Interviewer: How does the starting design sit on its target, a bacterial carrier domain-containing protein?

Target: MYQDKLRELLSKHGKLSVDAHGLETESDLYEAGLTSLTTVNLMLAIEDEFDVEFSDSMLSRKTFQSIGALCDALEELLD

Starting nanobody: QVKLQQSGGGLVQPGGSLRLSCAASESIFGRYFMGWYRQAPGNQRELVATISSGGWPLYADSVKGRFTISRDNAKNTVYLQMNNLEPGDTAVYYCNLLLIPSRGLREDYWGQGTQVTVSS

This is the structural model for those sequences.
């Protein structure tokens, strides 16, 4: 559900080595070029776009590991 | 107004170690990232390491395995343990606090900077 917007945000903020629109949902974002700085920037961009707040427990490598993991987090925050 | 007081730094030989400290002037509530950026002459300031309010540490690739960030909440202080230092680590290191409030603007606070020089 949220994948198109997440791919757009990854394209704008992730500085990935590949086209975010071509990434598979379960592809490892850190292998695709996400860095510590771009993780923070992406987190902030997602919070702004969806008007949500990641909890402290959600702020983890697992949450940012893939587009699928980000979708799962958003489903929980937006349910 | 939060103020960040840095300490540590100095001159060290390659392979040596230093520990940087950064103390906030008051308790920090809510969500944040607190950590370190560095800037060498002629370069842009770059993220070195930061730790979230929940304790998630993040590192630049260039320092992973050599640097460790930690936090003492009772003292409102973050520490950067820098091991196996290289000449490329020479820079002014700035403590940073990024506040991410539930409402209102995100705020960045910066320490005064401390020089780290790695030279034989």
């Amino acid at each position: 559900m949220y994948q198109d917007k997440l791919r757009e945000l990854l394209s704008k903020h992730g500085k990935l080595s590949v086209d975010a629109h071509g990434l598979e949902t379960e592809s490892d974002l850190y292998e695709a070029g996400l860095t510590s700085l771009t993780t923070v920037n992406l987190m902030l961009a997602i919070e702004d776009e969806f008007d949500v707040e990641f909890s402290d427990s959600m702020l983890s490598r697992k949450t940012f590991q893939s587009i699928g993991a980000l979708c799962d987090a958003l489903e929980e925050l937006l349910d | 107004q939060v103020k960040l007081q840095q300490s540590g730094g100095g001159l060290v030989q390659p392979g040596g170690s230093l520990r940087l400290s950064c103390a906030a002037s008051e308790s920090i509530f809510g969500r944040y990232f607190m950590g370190w950026y560095r800037q060498a002459p002629g370069n842009q300031r770059e993220l070195v390491a930061t730790i979230s309010s929940g304790g998630w540490p993040l590192y630049a690739d260039s320092v992973k395995g050599r640097f460790t960030i930690s936090r003492d909440n009772a003292k409102n202080t973050v520490y950067l343990q820098m091991n196996n230092l290289e000449p490329g680590d020479t820079a002014v290191y700035y403590c940073n606090l990024l506040l991410i409030p539930s409402r209102g603007l995100r705020e960045d606070y910066w320490g005064q900077g401390t020089q780290v020089t790695v030279s034989s």

Designer: With each chain numbered sequentially, binder W56 rests against target T39, L59, S60, R61 and F64. Binder F33 covers target V40 and M43, while binder R31 and R106 form salt bridges with target E47 and D48. All structures and outcomes here are computed and would need testing at the bench.

Interviewer: Binder R31 also touches target E53 and hydrogen-bonds to the F54 backbone, and binder W56 has that broad contact. Is R31K with W56Q predicted to be an improvement?

Designer: No, a large step backward, with no reliable pose. Lysine keeps the charge but offers fewer hydrogen bonds, and glutamine lacks the aromatic surface. Either loss could be responsible.

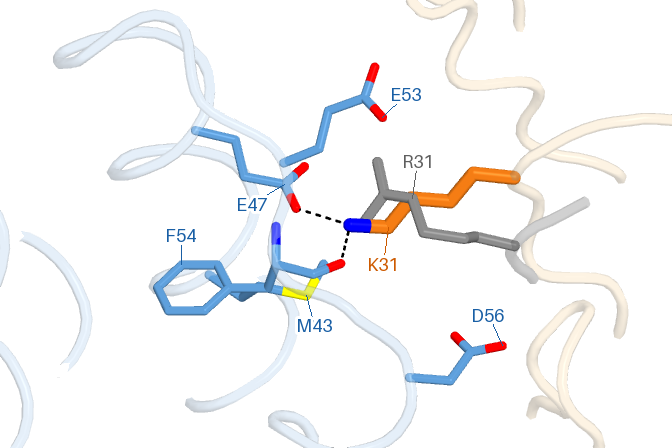
R31K near target E47, E53 and F54, with the old side chain gray, the new orange and target residues blue. These views use one predicted model apiece and draw its polar contacts as dashes; a bond that most other predictions lack is treated as absent in the text.

Interviewer: Binder S53 hydrogen-bonds to target D56, and binder L58 grazes target S36 and V40. Should I worry about S53T with L58A?

Designer: Yes, binding is predicted to worsen sharply, and the placement becomes uncertain. Threonine's methyl may disturb the hydrogen bond, or alanine may leave a gap.

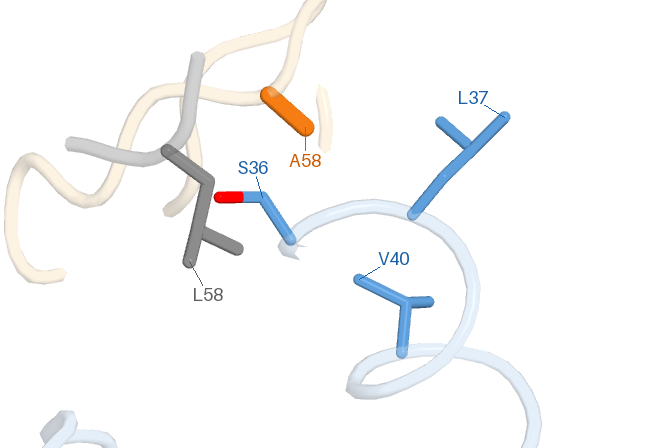
L58A beside target S36, L37 and V40.

Interviewer: R31V with R106E replaces the arginines paired with target E47 and D48. I need something at least as good as the current lead. Does this qualify?

Designer: No, it is predicted to fall far short, without a convincing pose. Both salt bridges become impossible, and glutamate would probably repel target D48.

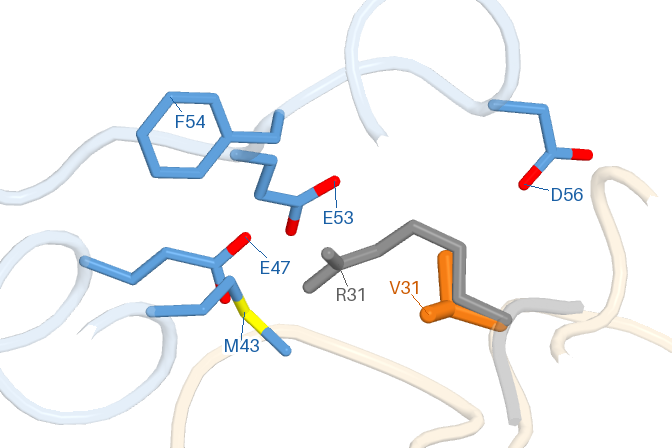
R31V overlaid on the earlier pose, near target E47, E53 and F54.

Interviewer: Binder F33 lies against target V40 and M43, and binder G54 just reaches target D56. Would F33L with G54W be an advance?

Designer: No, a major predicted setback, with no dependable complex. Leucine may cover the hydrophobic patch less well, or tryptophan may crowd the CDR2 loop.

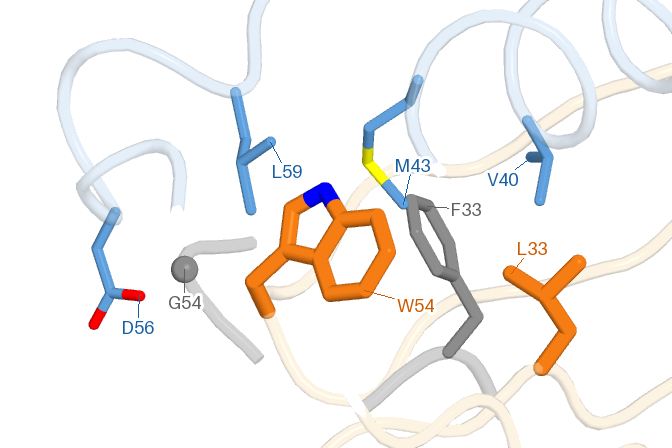
F33L and G54W with target V40, M43, D56 and L59.

Interviewer: Next to that F33 patch, binder L98 brushes target V40 and L44. Could F33Y with L98W wreck binding?

Designer: Yes, predicted binding is far worse, and no clear pose emerges. Both mutations add bulk near target V40, so crowding is plausible, as is a cost for burying tyrosine's hydroxyl.

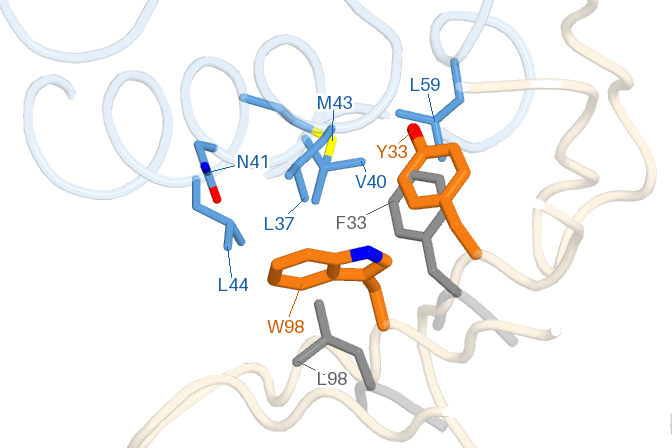
F33Y and L98W around target V40, M43 and L44.

Interviewer: Binder S102 hydrogen-bonds to target E53. Does S102R, paired with F33V at the hydrophobic patch, at least match the current lead?

Designer: No, it is expected to miss by a wide margin, and its placement is unreliable. Valine may be too short to cover target V40 and M43, though the long arginine could also interfere.

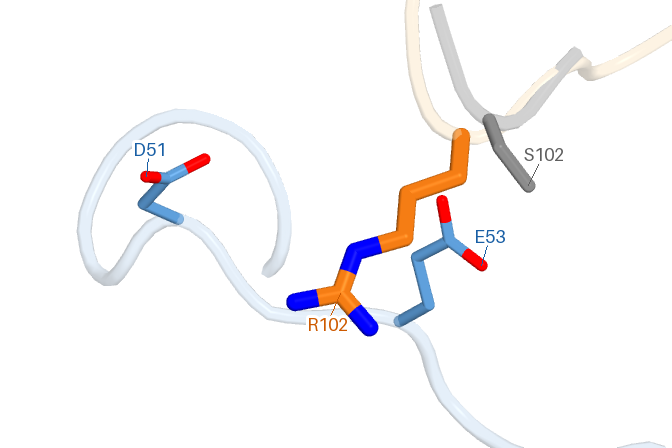
S102R overlaid on the earlier pose, beside target D51 and E53.

Interviewer: Binder G54 only skims target D56, as binder L98 does target V40 and L44. Is G54F with L98Y an improvement?

Designer: No, the prediction is much worse, with no trustworthy pose. Light contact may not mean there is room for a ring.

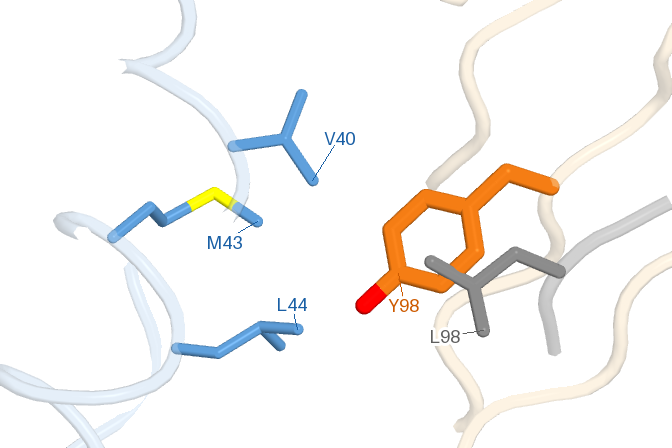
L98Y near target V40, M43 and L44.

Interviewer: Binder S53 bonds to target D56. Binder R106 pairs with target D48, leans on target L44 and hydrogen-bonds to its backbone. Should S53N with R106N concern me?

Designer: Yes, modelled binding deteriorates badly, leaving the pose unresolved. Asparagine can hydrogen-bond, but may be too large at 53, or lack the reach and charge to replace arginine at 106.

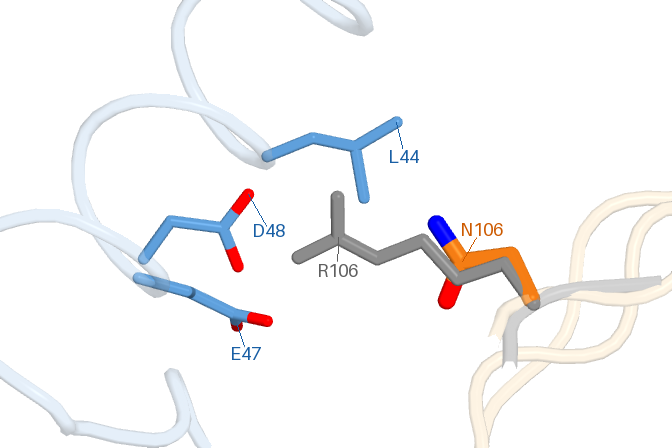
R106N overlaid on the earlier pose, near target L44, E47 and D48.

Interviewer: G54I with L58P alters the light contacts with target D56, S36 and V40. Does that design hold level with the current lead?

Designer: No, it is predicted to land far below, with no credible placement. Losing glycine's flexibility or adding proline's constraint could distort the loop carrying binder W56.

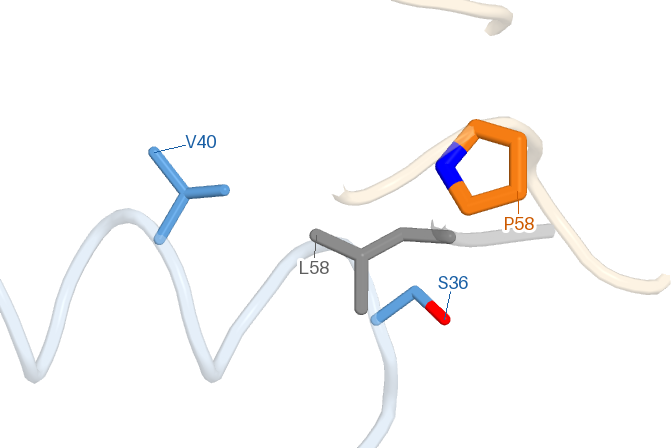
L58P beside target S36 and V40.

Interviewer: Binder I100 touches target L44, and binder S102 bonds to target E53. Does I100V with S102K improve matters?

Designer: No, it is a predicted step backward. Valine still meets target L44, and lysine lies against target V52 and E53. The hydrogen bond to E53 disappears, as does the one from binder S53 to target D56, which may explain the decline.

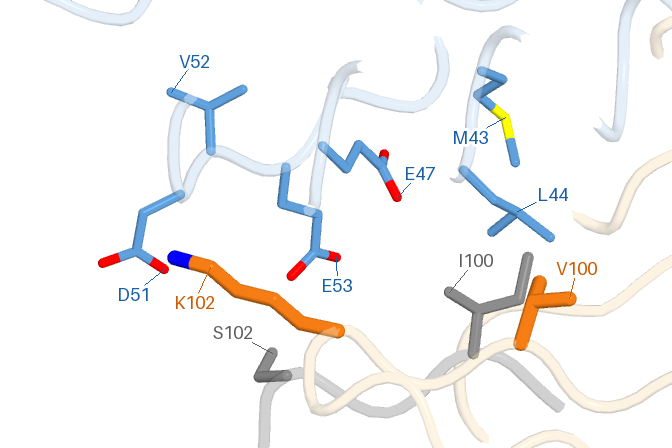
S102K and I100V near target L44, V52 and E53.

Interviewer: Should I be nervous about L98F alone, where leucine grazes target V40 and L44?

Designer: Yes, binding is expected to weaken. The ring does settle against both residues, but binder I100 moves from target L44 to M43, and binder R106 loses its salt bridge to target D48. The extra packing seems to come at its neighbours' expense.

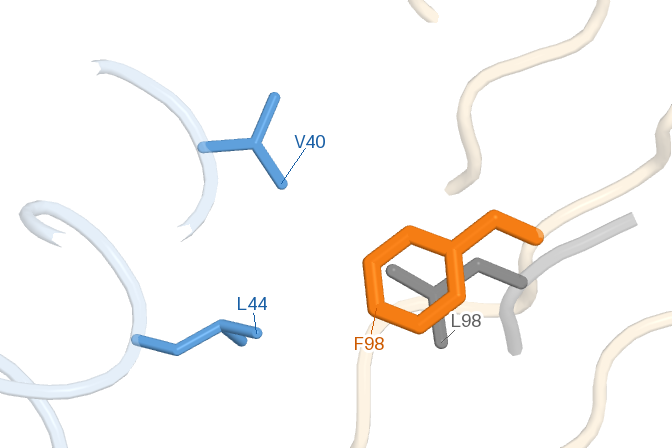
L98F with target V40 and L44.

Interviewer: R31V alone changes the residue holding target E47, E53 and the F54 backbone. Does it clear the bar set by the current lead?

Designer: No, it falls far short in the prediction, with no reliable pose. This isolates position 31, where arginine's reach, charge and hydrogen bonding probably anchor CDR1 to the acidic patch.

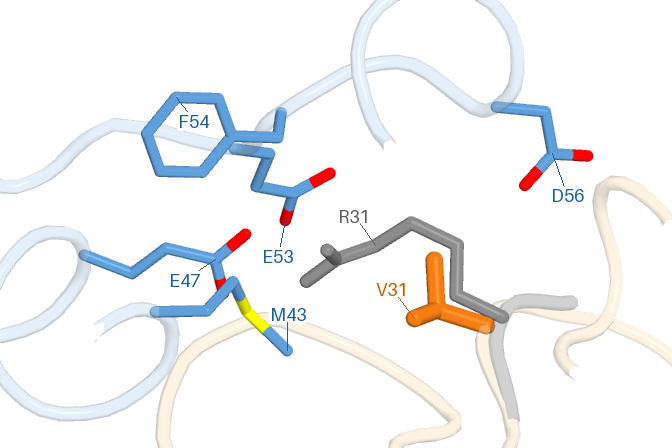
R31V superimposed on the earlier pose, with target M43, E47, E53, F54 and D56.

Interviewer: S102T adds a methyl to the serine that bonds to target E53. Is it predicted to be better?

Designer: Yes, an improvement, and it becomes the current lead. Threonine only brushes target E53, and the pose shifts. Binder R31 trades packing against target E53 for M43, S55 and D56, while binder F33 loses target M43 and binder L47 loses target S36. These mixed changes don't clearly explain the gain.

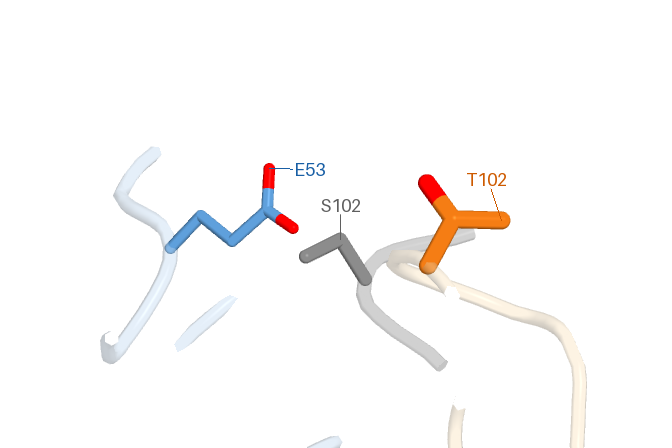
S102T beside target E53, with the old binder overlaid on the new pose.

Interviewer: In this lead, binder R103 lies against target E47, D51, V52 and E53, with a salt bridge to D51 and hydrogen bonds to the E47 and V52 backbones. Binder R106 now bonds to target N41. Should I fear R103P with R106H?

Designer: No, the pair is predicted to enhance binding, and both join T102 in the current lead. Proline keeps the packing without the polar bonds, and histidine rests on target L44. Binder R31, F33 and L47 recover their original packing. Proline may steady CDR3, but neither mutation can be credited separately.

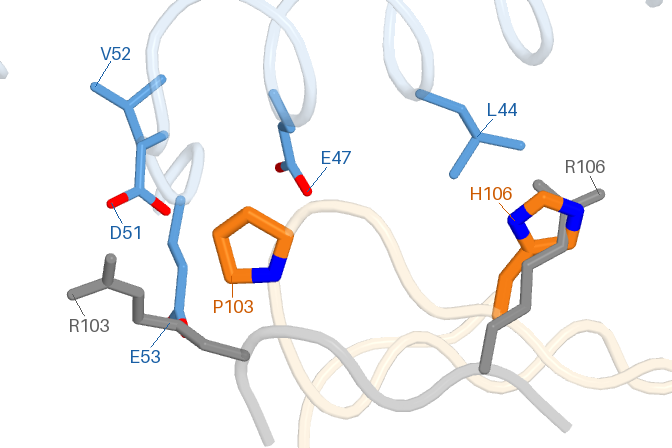
R103P and R106H near target L44, E47, D51, V52 and E53, with the old binder overlaid on the new pose.

Interviewer: Binder Y59 makes a backbone hydrogen bond to target S36, and binder L98 still skims target V40 and L44. Is Y59W with L98Y at least as good as the current lead?

Designer: No, it is computed to be far worse, with an uncertain pose. Every design with a ring at 98 has lost ground, suggesting limited room, although Y59W may contribute.

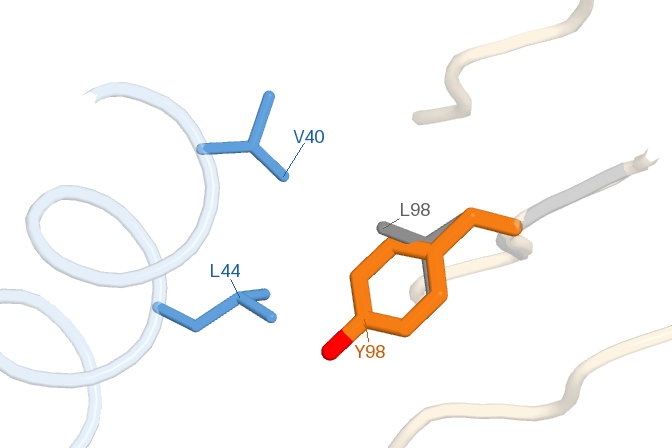
L98Y overlaid on the earlier pose, beside target V40 and L44.

Interviewer: Binder L58 lightly touches target S36 and V40, and binder H106 sits on target L44. Would L58I with H106R be a step forward?

Designer: No, a large predicted step back, with no convincing complex. Earlier leads tolerate arginine at 106, so isoleucine's branching near the backbone is a suspect, but arginine may also fit poorly in the altered CDR3.

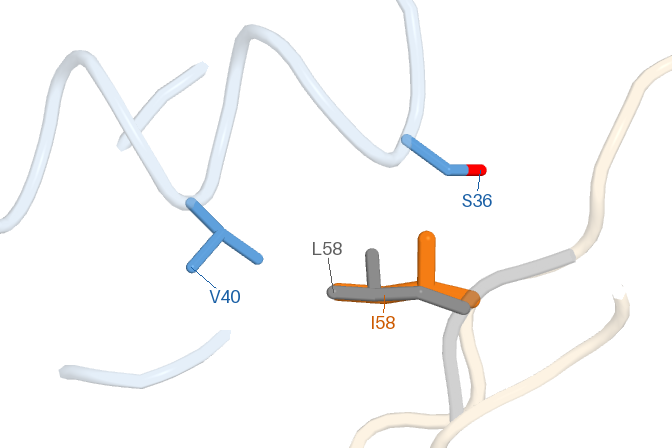
L58I near target S36 and V40.

Interviewer: Binder F29 has no consistent contact with the target, and binder T102 just reaches target E53. Is F29T with T102G cause for worry?

Designer: No, predicted binding improves, and both mutations are kept. Threonine at 29 makes no lasting contact either, and glycine still only grazes target E53, so their contacts don't explain it. A change in loop conformation is possible.

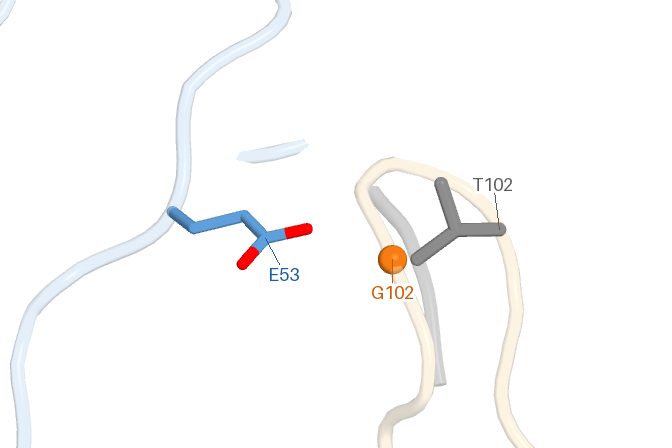
T102G beside target E53.

Interviewer: Which design is best overall?

Designer: That one, carrying F29T, S102G, R103P and R106H relative to the start. It is predicted to bind far better than the starting nanobody, with a confidently modelled interface.

Final sequence: QVKLQQSGGGLVQPGGSLRLSCAASESITGRYFMGWYRQAPGNQRELVATISSGGWPLYADSVKGRFTISRDNAKNTVYLQMNNLEPGDTAVYYCNLLLIPGPGLHEDYWGQGTQVTVSS

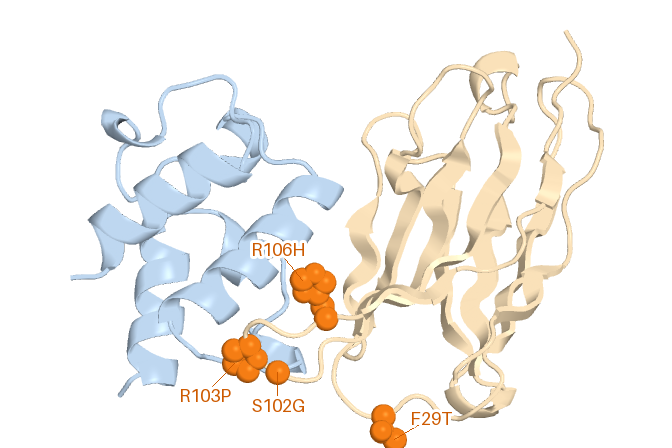
The whole final complex, with the target pale blue, the binder pale orange and side chains that differ from the start as orange spheres.

Interviewer: What does this target want from a binder?

Designer: The predictions favor arginine at binder 31, forming salt bridges with target E47 and E53 and a hydrogen bond to the F54 backbone. They also favor keeping aromatic binder F33 on target V40, M43 and L59, binder W56 on the patch around target F64, and the small hydroxyl of binder S53 at target D56, though those three change only in paired mutations. Binder Y37 and L47 add packing against target L37.

In CDR3, fit appears to matter more than positive charge. The best design puts binder I100 and H106 on target L44, a small residue at 102, and proline at 103 against target E47 and D51 through E53. The predictions argue against losing binder R31 or placing a ring at 98. Less certainly, they discourage bulk at binder 54, long basic side chains at 102 and replacing L58.